The target is a CheW-like domain-containing protein from Pseudomonadota. Its site combines loops, strand surfaces and a little helix, mixing nonpolar and polar side chains.

Target sequence: MRVGGELWLLGLNEVGEVIPPPAITPVPLTRHWFRGLTNIRGNLYTVVDFSAFLGGEPTPNTADTRLLLVGERYGVNTALLVHRMLGIRHIEQFQQQHSGGERPWEVAHYVDQEGRLWRELEMSALVYHNDFLQSAA

The starting minibinder has 64 residues, with an opening loop and two helices: QDYYLPPGFDGEAMIRVLERMLRRQQALARRRGISRRRRRRARRMIRLLRRLIRRIRRYMRRQQ

Co-folded model of the target and the binder:
């Protein structure tokens, strides 16, 4: 998936549902990256702008923008707003690097055949991180 | 620090929307036959909604 100017990899077992963003109810007096609340098939979700959460620019509302439903297996109803979903990639298409990034949820780096850097997201590290949990409320 | 309310924002209307969402989550948390995970998620959402409502009410009192 694309998040601002960064490329991120997520395991297929972590991906719930990917939808075009429905109407999001903005809530005042929240963090700048907290986009609000939305109802999806009778379930209420918090919506986090993942680019803004990482300290980047707010995610624009374009035809490519997607809402990624995550956290069901972690006991939370959370959705990530991302710039674009780039489809399925196979591990054979990458060369793994030795180090991850500086973020706790950024567990590994990969380089694709075109030399582009991809960051692996550990969903559990993200959804249980103190900044993520406390900042939404 | 929290953000300011947008110009023209109706805090009372926002509280009514959030309270409706809260009542639905409270009903879900009391429903028999739902999974433990769904009930836990509902209870977490209840806590969030109450906090947001209190924050908006506090802000509105200070604007008098």
């Amino acid at each position: 998936m694309r998040v601002g100017g960064e490329l991120w990899l997520l395991g297929l077992n972590e991906v719930g549902e990917v939808i075009p963003p429905p109407a999001i109810t903005p809530v005042p007096l929240t963090r700048h990256w907290f986009r609000g609340l939305t109802n999806i098939r009778g379930n209420l979700y918090t919506v986090v702008d993942f680019s803004a959460f990482l300290g980047g620019e707010p995610t624009p509302n374009t035809a490519d923008t997607r809402l990624l439903l995550v956290g069901e297996r972690y006991g939370v109803n959370t959705a990530l707003l991302v710039h674009r979903m780039l489809g399925i990639r196979h591990i054979e298409q990458f060369q793994q690097q030795h180090s991850g990034g500086e973020r706790p949820w950024e567990v590994a780096h990969y380089v694709d055949q075109e030399g582009r850097l991809w960051r692996e997201l550990e969903m559990s590290a993200l959804v249980y991180h103190n900044d993520f949990l406390q900042s939404a409320a | 620090q929290d953000y300011y309310l947008p110009p023209g924002f109706d805090g009372e209307a926002m509280i009514r929307v959030l309270e409706r969402m809260l009542r639905r989550q409270q009903a879900l948390a009391r429903r028999r036959g739902i999974s433990r995970r769904r009930r836990r998620r509902a209870r977490r959402m209840i806590r969030l909604l109450r906090r947001l409502i209190r924050r908006i009410r506090r802000y509105m009192r200070r604007q008098q």

All structures here are predicted, and every outcome is computed from them rather than measured. Each trial mutates the reference, the best binder so far.

Q: Binder loop residue Y3 rests against target T30 and R31, while V17 in helix 1 has no stable contact. What does Y3L+V17T do?

A: The modelled interaction gets stronger, and both mutations are kept. L3 lies against target L29 and T30, T17 grazes target T25, and binder Q25 now meets target L44. Leucine may suit its nonpolar neighbour, but either mutation could be responsible.

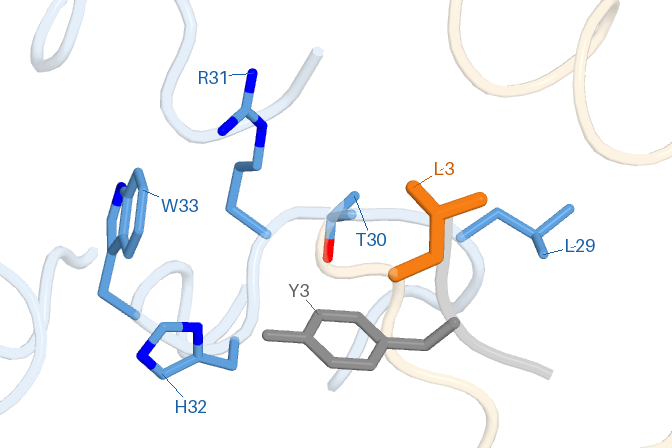
Y3L beside target L29 to W33, with the old side chain gray, the new one orange and target residues blue. Dashes in these pictures mark polar contacts in a single prediction; the discussion ignores those that don't recur across predictions.

Q: Binder loop residue D2 brushes target T30, R31 and H32, and M21 in helix 1 covers target T25, L37 and L44. How does D2E+M21F fare?

A: The modelled interaction holds about level, so the reference stays. E2 hydrogen-bonds to target H32, while F21 keeps L37 and L44 but loses T25. Gain and loss may cancel.

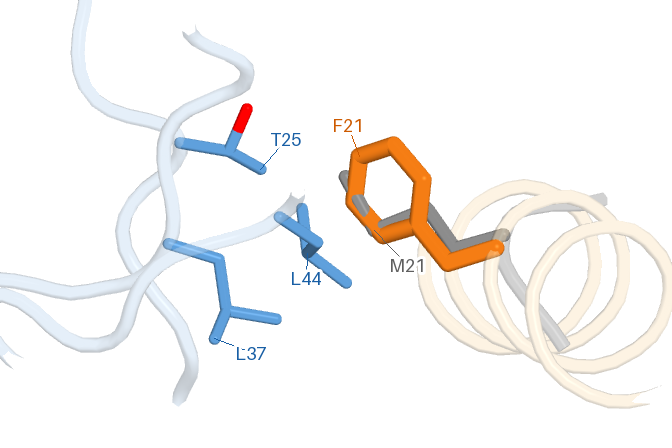
M21F beside target T25, L37 and L44.

Q: What about M21F+L28I, which changes the same methionine and a helix 1 leucine with no lasting contact?

A: Little changes in the modelled interaction, and neither mutation is kept. F21 retains methionine's partners, I28 grazes target G42, and binder R41 reaches target E72. The ring seems an adequate nonpolar substitute.

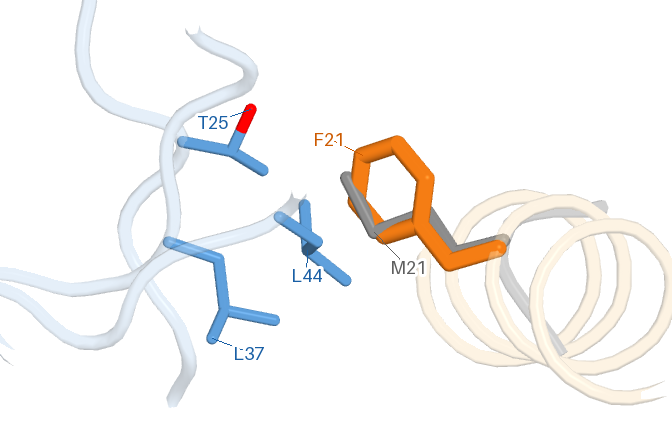
M21F with target T25, L37 and L44.

Q: Binder loop residue Y4 forms backbone-to-backbone hydrogen bonds with target L29 and T30. R24 in helix 1 has no regular partner. What follows Y4L+R24H?

A: The modelled interaction gets much weaker, and the pair is dropped. No reliable bound arrangement emerges. Leucine has the same backbone groups, so tyrosine's ring may help position the loop, though R24H could also be responsible.

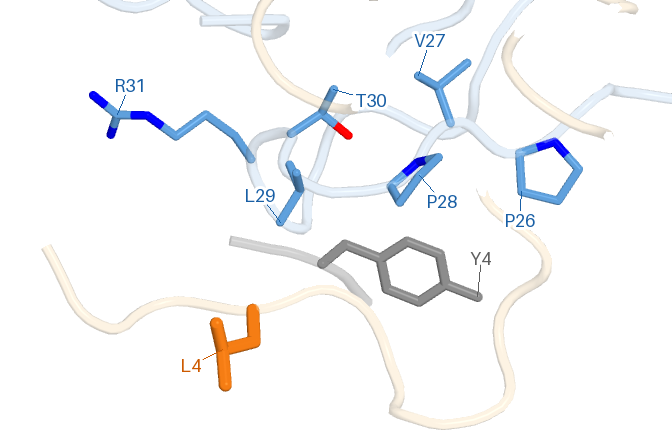
Y4L overlaid on the reference's pose, beside target P26 to R31.

Q: In binder helix 2, R44 touches target V76 and hydrogen-bonds to the G75 backbone, while L48 skims target L37, T46 and A136. What does R44G+L48M bring?

A: The reference stays, as the modelled interaction is about the same. G44 loses its contacts, M48 sits more firmly on leucine's partners, and binder L52 gains target A136. Closer packing may offset the lost arginine.

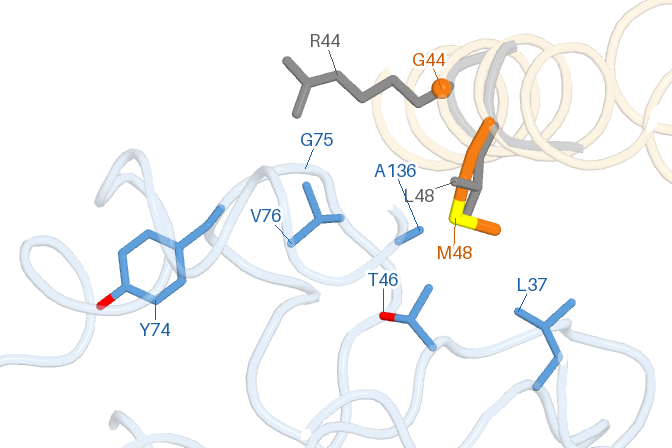
R44G+L48M beside target L37, T46, Y74, G75, V76 and A136.

Q: Binder M21 covers target T25, L37 and L44, and I56 in helix 2 leans on target P28. How does M21Q+I56K compare?

A: The modelled interaction becomes far weaker, and both mutations are discarded. The binder cannot be placed reliably. Burying an amide or a charge against nonpolar surface is probably costly, but their effects cannot be separated.

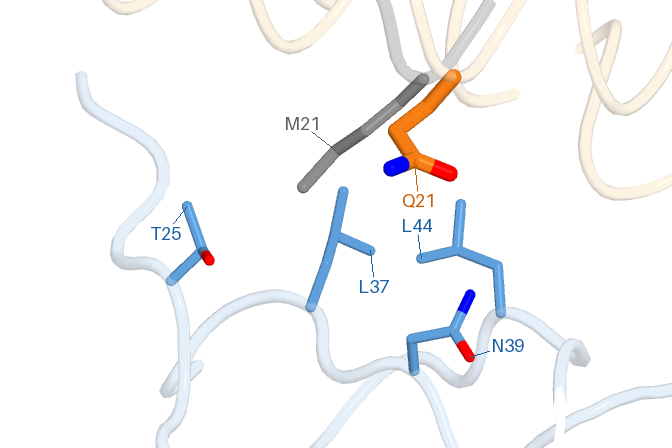
M21Q beside target T25, L37, N39 and L44.

Q: At the binder's tip, Q1 hydrogen-bonds to target R31, while I56 still meets target P28. What happens with Q1S+I56H?

A: This pair strengthens the modelled interaction and enters the reference. S1 only brushes target R31 and H32, but H56 hydrogen-bonds to the target P28 backbone and touches L29. Binder M14 gains target V27, and R41 gains target E72. Histidine may help by combining packing with a polar bond, though it is not tested alone.

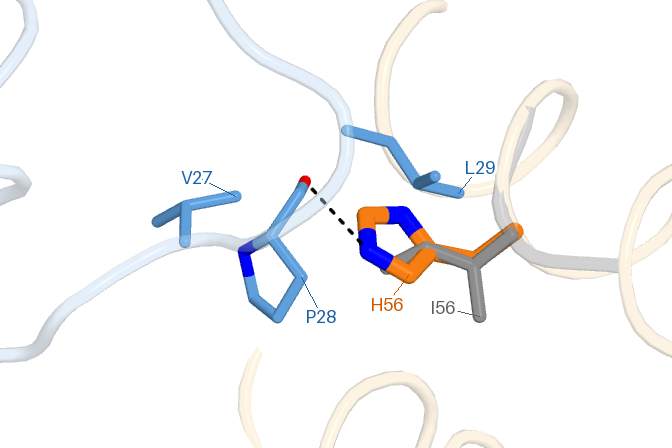
I56H beside target V27, P28 and L29.

Q: In binder helix 1, Q25 touches target L44, which M21 covers along with T25 and L37. What comes of M21F+Q25E?

A: The modelled interaction gets stronger, and both mutations carry forward. Each keeps its partners, binder L5 gains target P28, and Y4 loses its backbone bond to target L29. The earlier neutral M21F pairs point toward Q25E or the changed background, but the contacts offer no clear explanation.

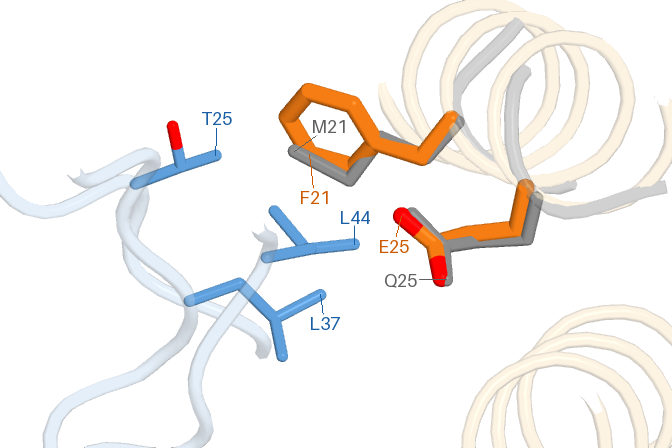
M21F+Q25E beside target T25, L37 and L44.

Q: In binder helix 2, L52 rests on target V27 and Y59 on target L29. What is the effect of L52I+Y59Q?

A: A much weaker modelled interaction leaves the reference in place. The predicted placement is too uncertain to read contacts. Isoleucine's branching near the backbone may fit poorly, or glutamine may cover L29 less well than a ring.

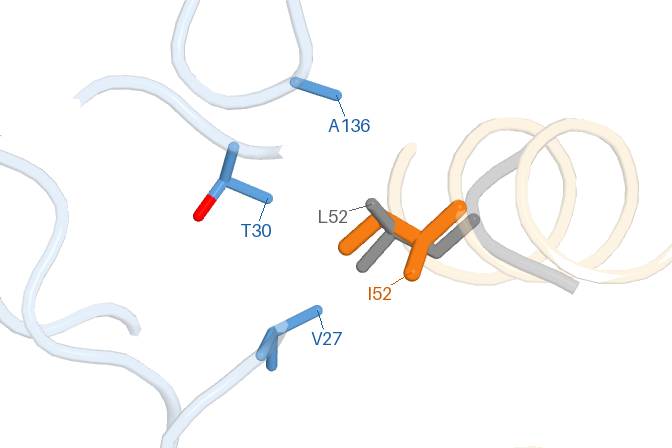
L52I beside target V27, T30 and A136.

Q: Binder loop residue L5 contacts target P28 and L29, and L52 contacts target V27. How does L5E+L52M do?

A: The modelled interaction grows stronger, making this the reference. E5 just grazes L29, while M52 reaches target F34. Binder L3 gains target R31, and Y4 settles against target V27 and P28. Flexible methionine may fit deeper, or the loop may sit better.

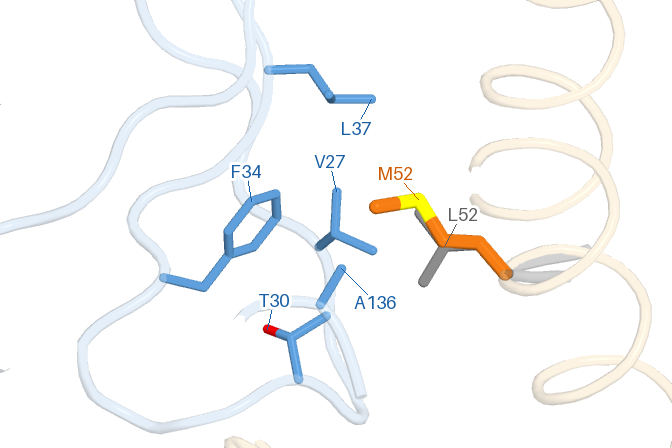
L52M beside target V27, T30, F34, L37 and A136.

Q: Binder D2 lightly touches target H32, and E19 in helix 1 has no consistent contact. What does D2E+E19Q change?

A: The modelled interaction is essentially unchanged, so neither is kept. E2 brushes target R31 and Q19 remains unengaged, suggesting that both positions are peripheral.

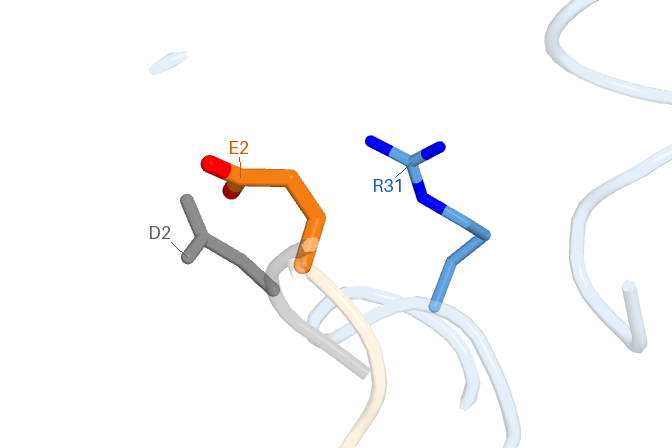
D2E beside target R31.

Q: Binder E5 grazes target L29. R41 in helix 2 lies along target E72, G75, V76 and N77, hydrogen-bonding to N77. What about E5K+R41K?

A: With a similar modelled interaction, the reference stands. K5 rests on L29, and K41 trades the N77 hydrogen bond for a salt bridge to E72, plausibly an even exchange.

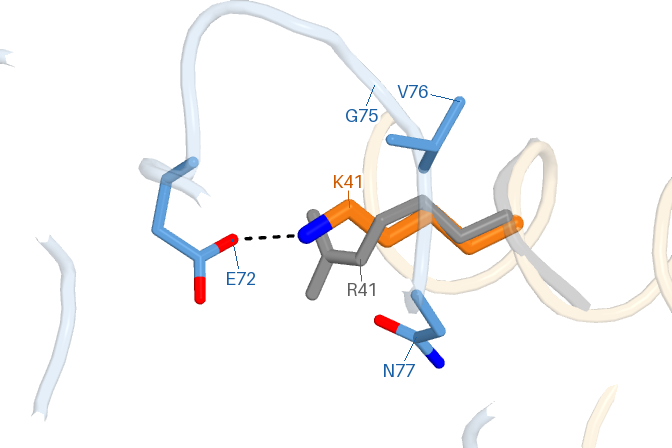
R41K beside target E72, G75, V76 and N77.

Q: Binder Y4 now lies on target V27 and P28, with backbone bonds to L29 and T30, and R41 still bonds to target N77. Where does Y4M+R41L lead?

A: The modelled interaction gets far weaker, and the pair is dropped. M4 merely grazes L29, while L41 keeps arginine's neighbours without its hydrogen bond. Binder R37 gains target E72, but L3 loses target R31 and F9 loses target L29. A loosened loop would fit the earlier Y4L result, though R41L may contribute.

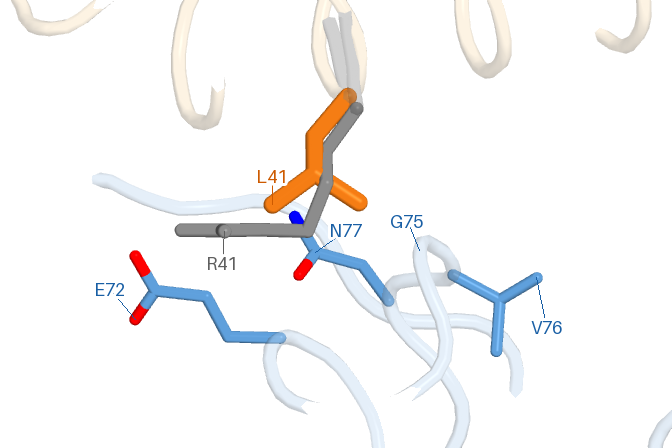
R41L beside target E72, G75, V76 and N77.

Q: M14 in binder helix 1 sits against target V27 and P28, and R41 against target E72 and G75 to N77. How does M14Y+R41K fare?

A: This pair makes the modelled interaction much weaker and is discarded. No dependable complex is predicted. Since R41K is tolerated alongside E5K, crowding by the bulky tyrosine is the likelier cause.

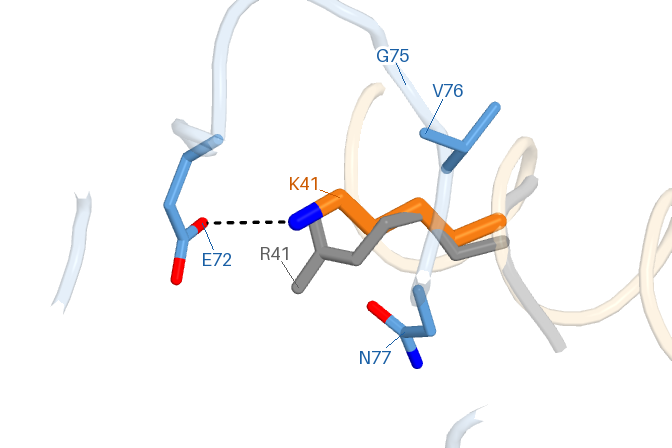
R41K with target E72, G75, V76 and N77.

Q: In binder helix 2, R37 skims target E72 and R73, and L48 contacts target A136. What results from R37E+L48V?

A: The modelled interaction hardly moves, and the reference stays. E37 has no stable partner, and V48 only brushes target T46 and A136, so the original contacts probably contribute little.

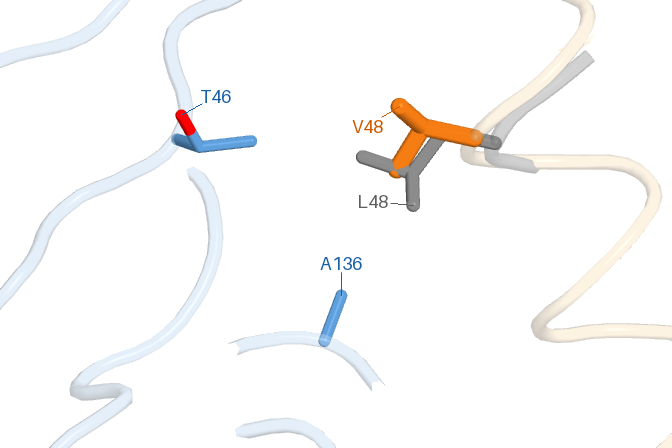
L48V beside target T46 and A136.

Q: In binder helix 2, M45 covers target L44 and Y45, while R55 touches target L29 and A137 and hydrogen-bonds to the A137 backbone. What does M45S+R55Y do?

A: The modelled interaction gets much weaker, so neither is kept. S45 hydrogen-bonds to target N77 but gives up methionine's packing, and Y55 keeps arginine's neighbours without the bond. Binder R41 gains a hydrogen bond to target Y45, while Y4 loses target V27 and P28, and L48 loses target A136. The new polar bonds apparently cannot repay these losses.

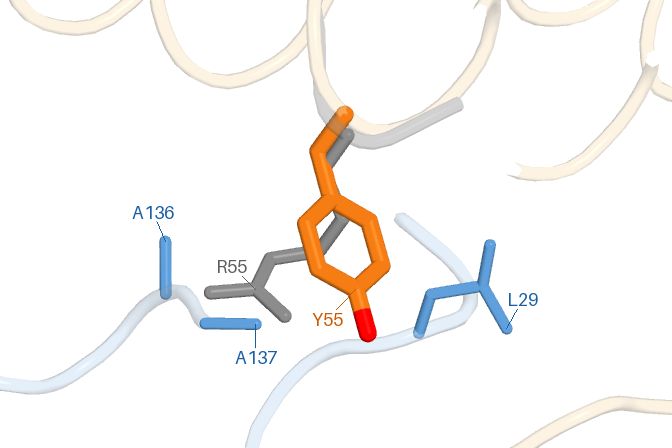
R55Y beside target L29, A136 and A137.

The best design carries Q1S+Y3L+L5E+V17T+M21F+Q25E+L52M+I56H, and its modelled interaction is far stronger than the starting binder's: SDLYEPPGFDGEAMIRTLERFLRREQALARRRGISRRRRRRARRMIRLLRRMIRRHRRYMRRQQ

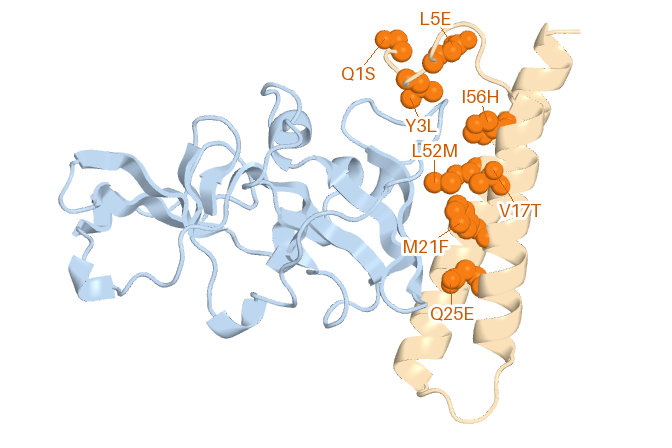
The final complex, with the target pale blue, the binder pale orange and side chains that differ from the start as orange spheres.

The predictions favor a binder that surrounds target V27 to T30, using leucine at binder position 3, tyrosine with its backbone bonds at 4, methionine at 14, hydrogen-bonding histidine at 56 and tyrosine at 59. They also favor sizeable nonpolar side chains at 21 and 45 over target L44, methionine at 52 toward target F34, arginine or lysine at 41 near target E72 and N77, and arginine at 55 for the target A137 backbone.

Because mutations come in pairs, individual preferences remain inferences. The predictions argue against removing the rings at binder positions 4 and 59, enlarging 14, making 21 or 45 polar, or placing leucine at 41, isoleucine at 52, tyrosine at 55 or lysine at 56.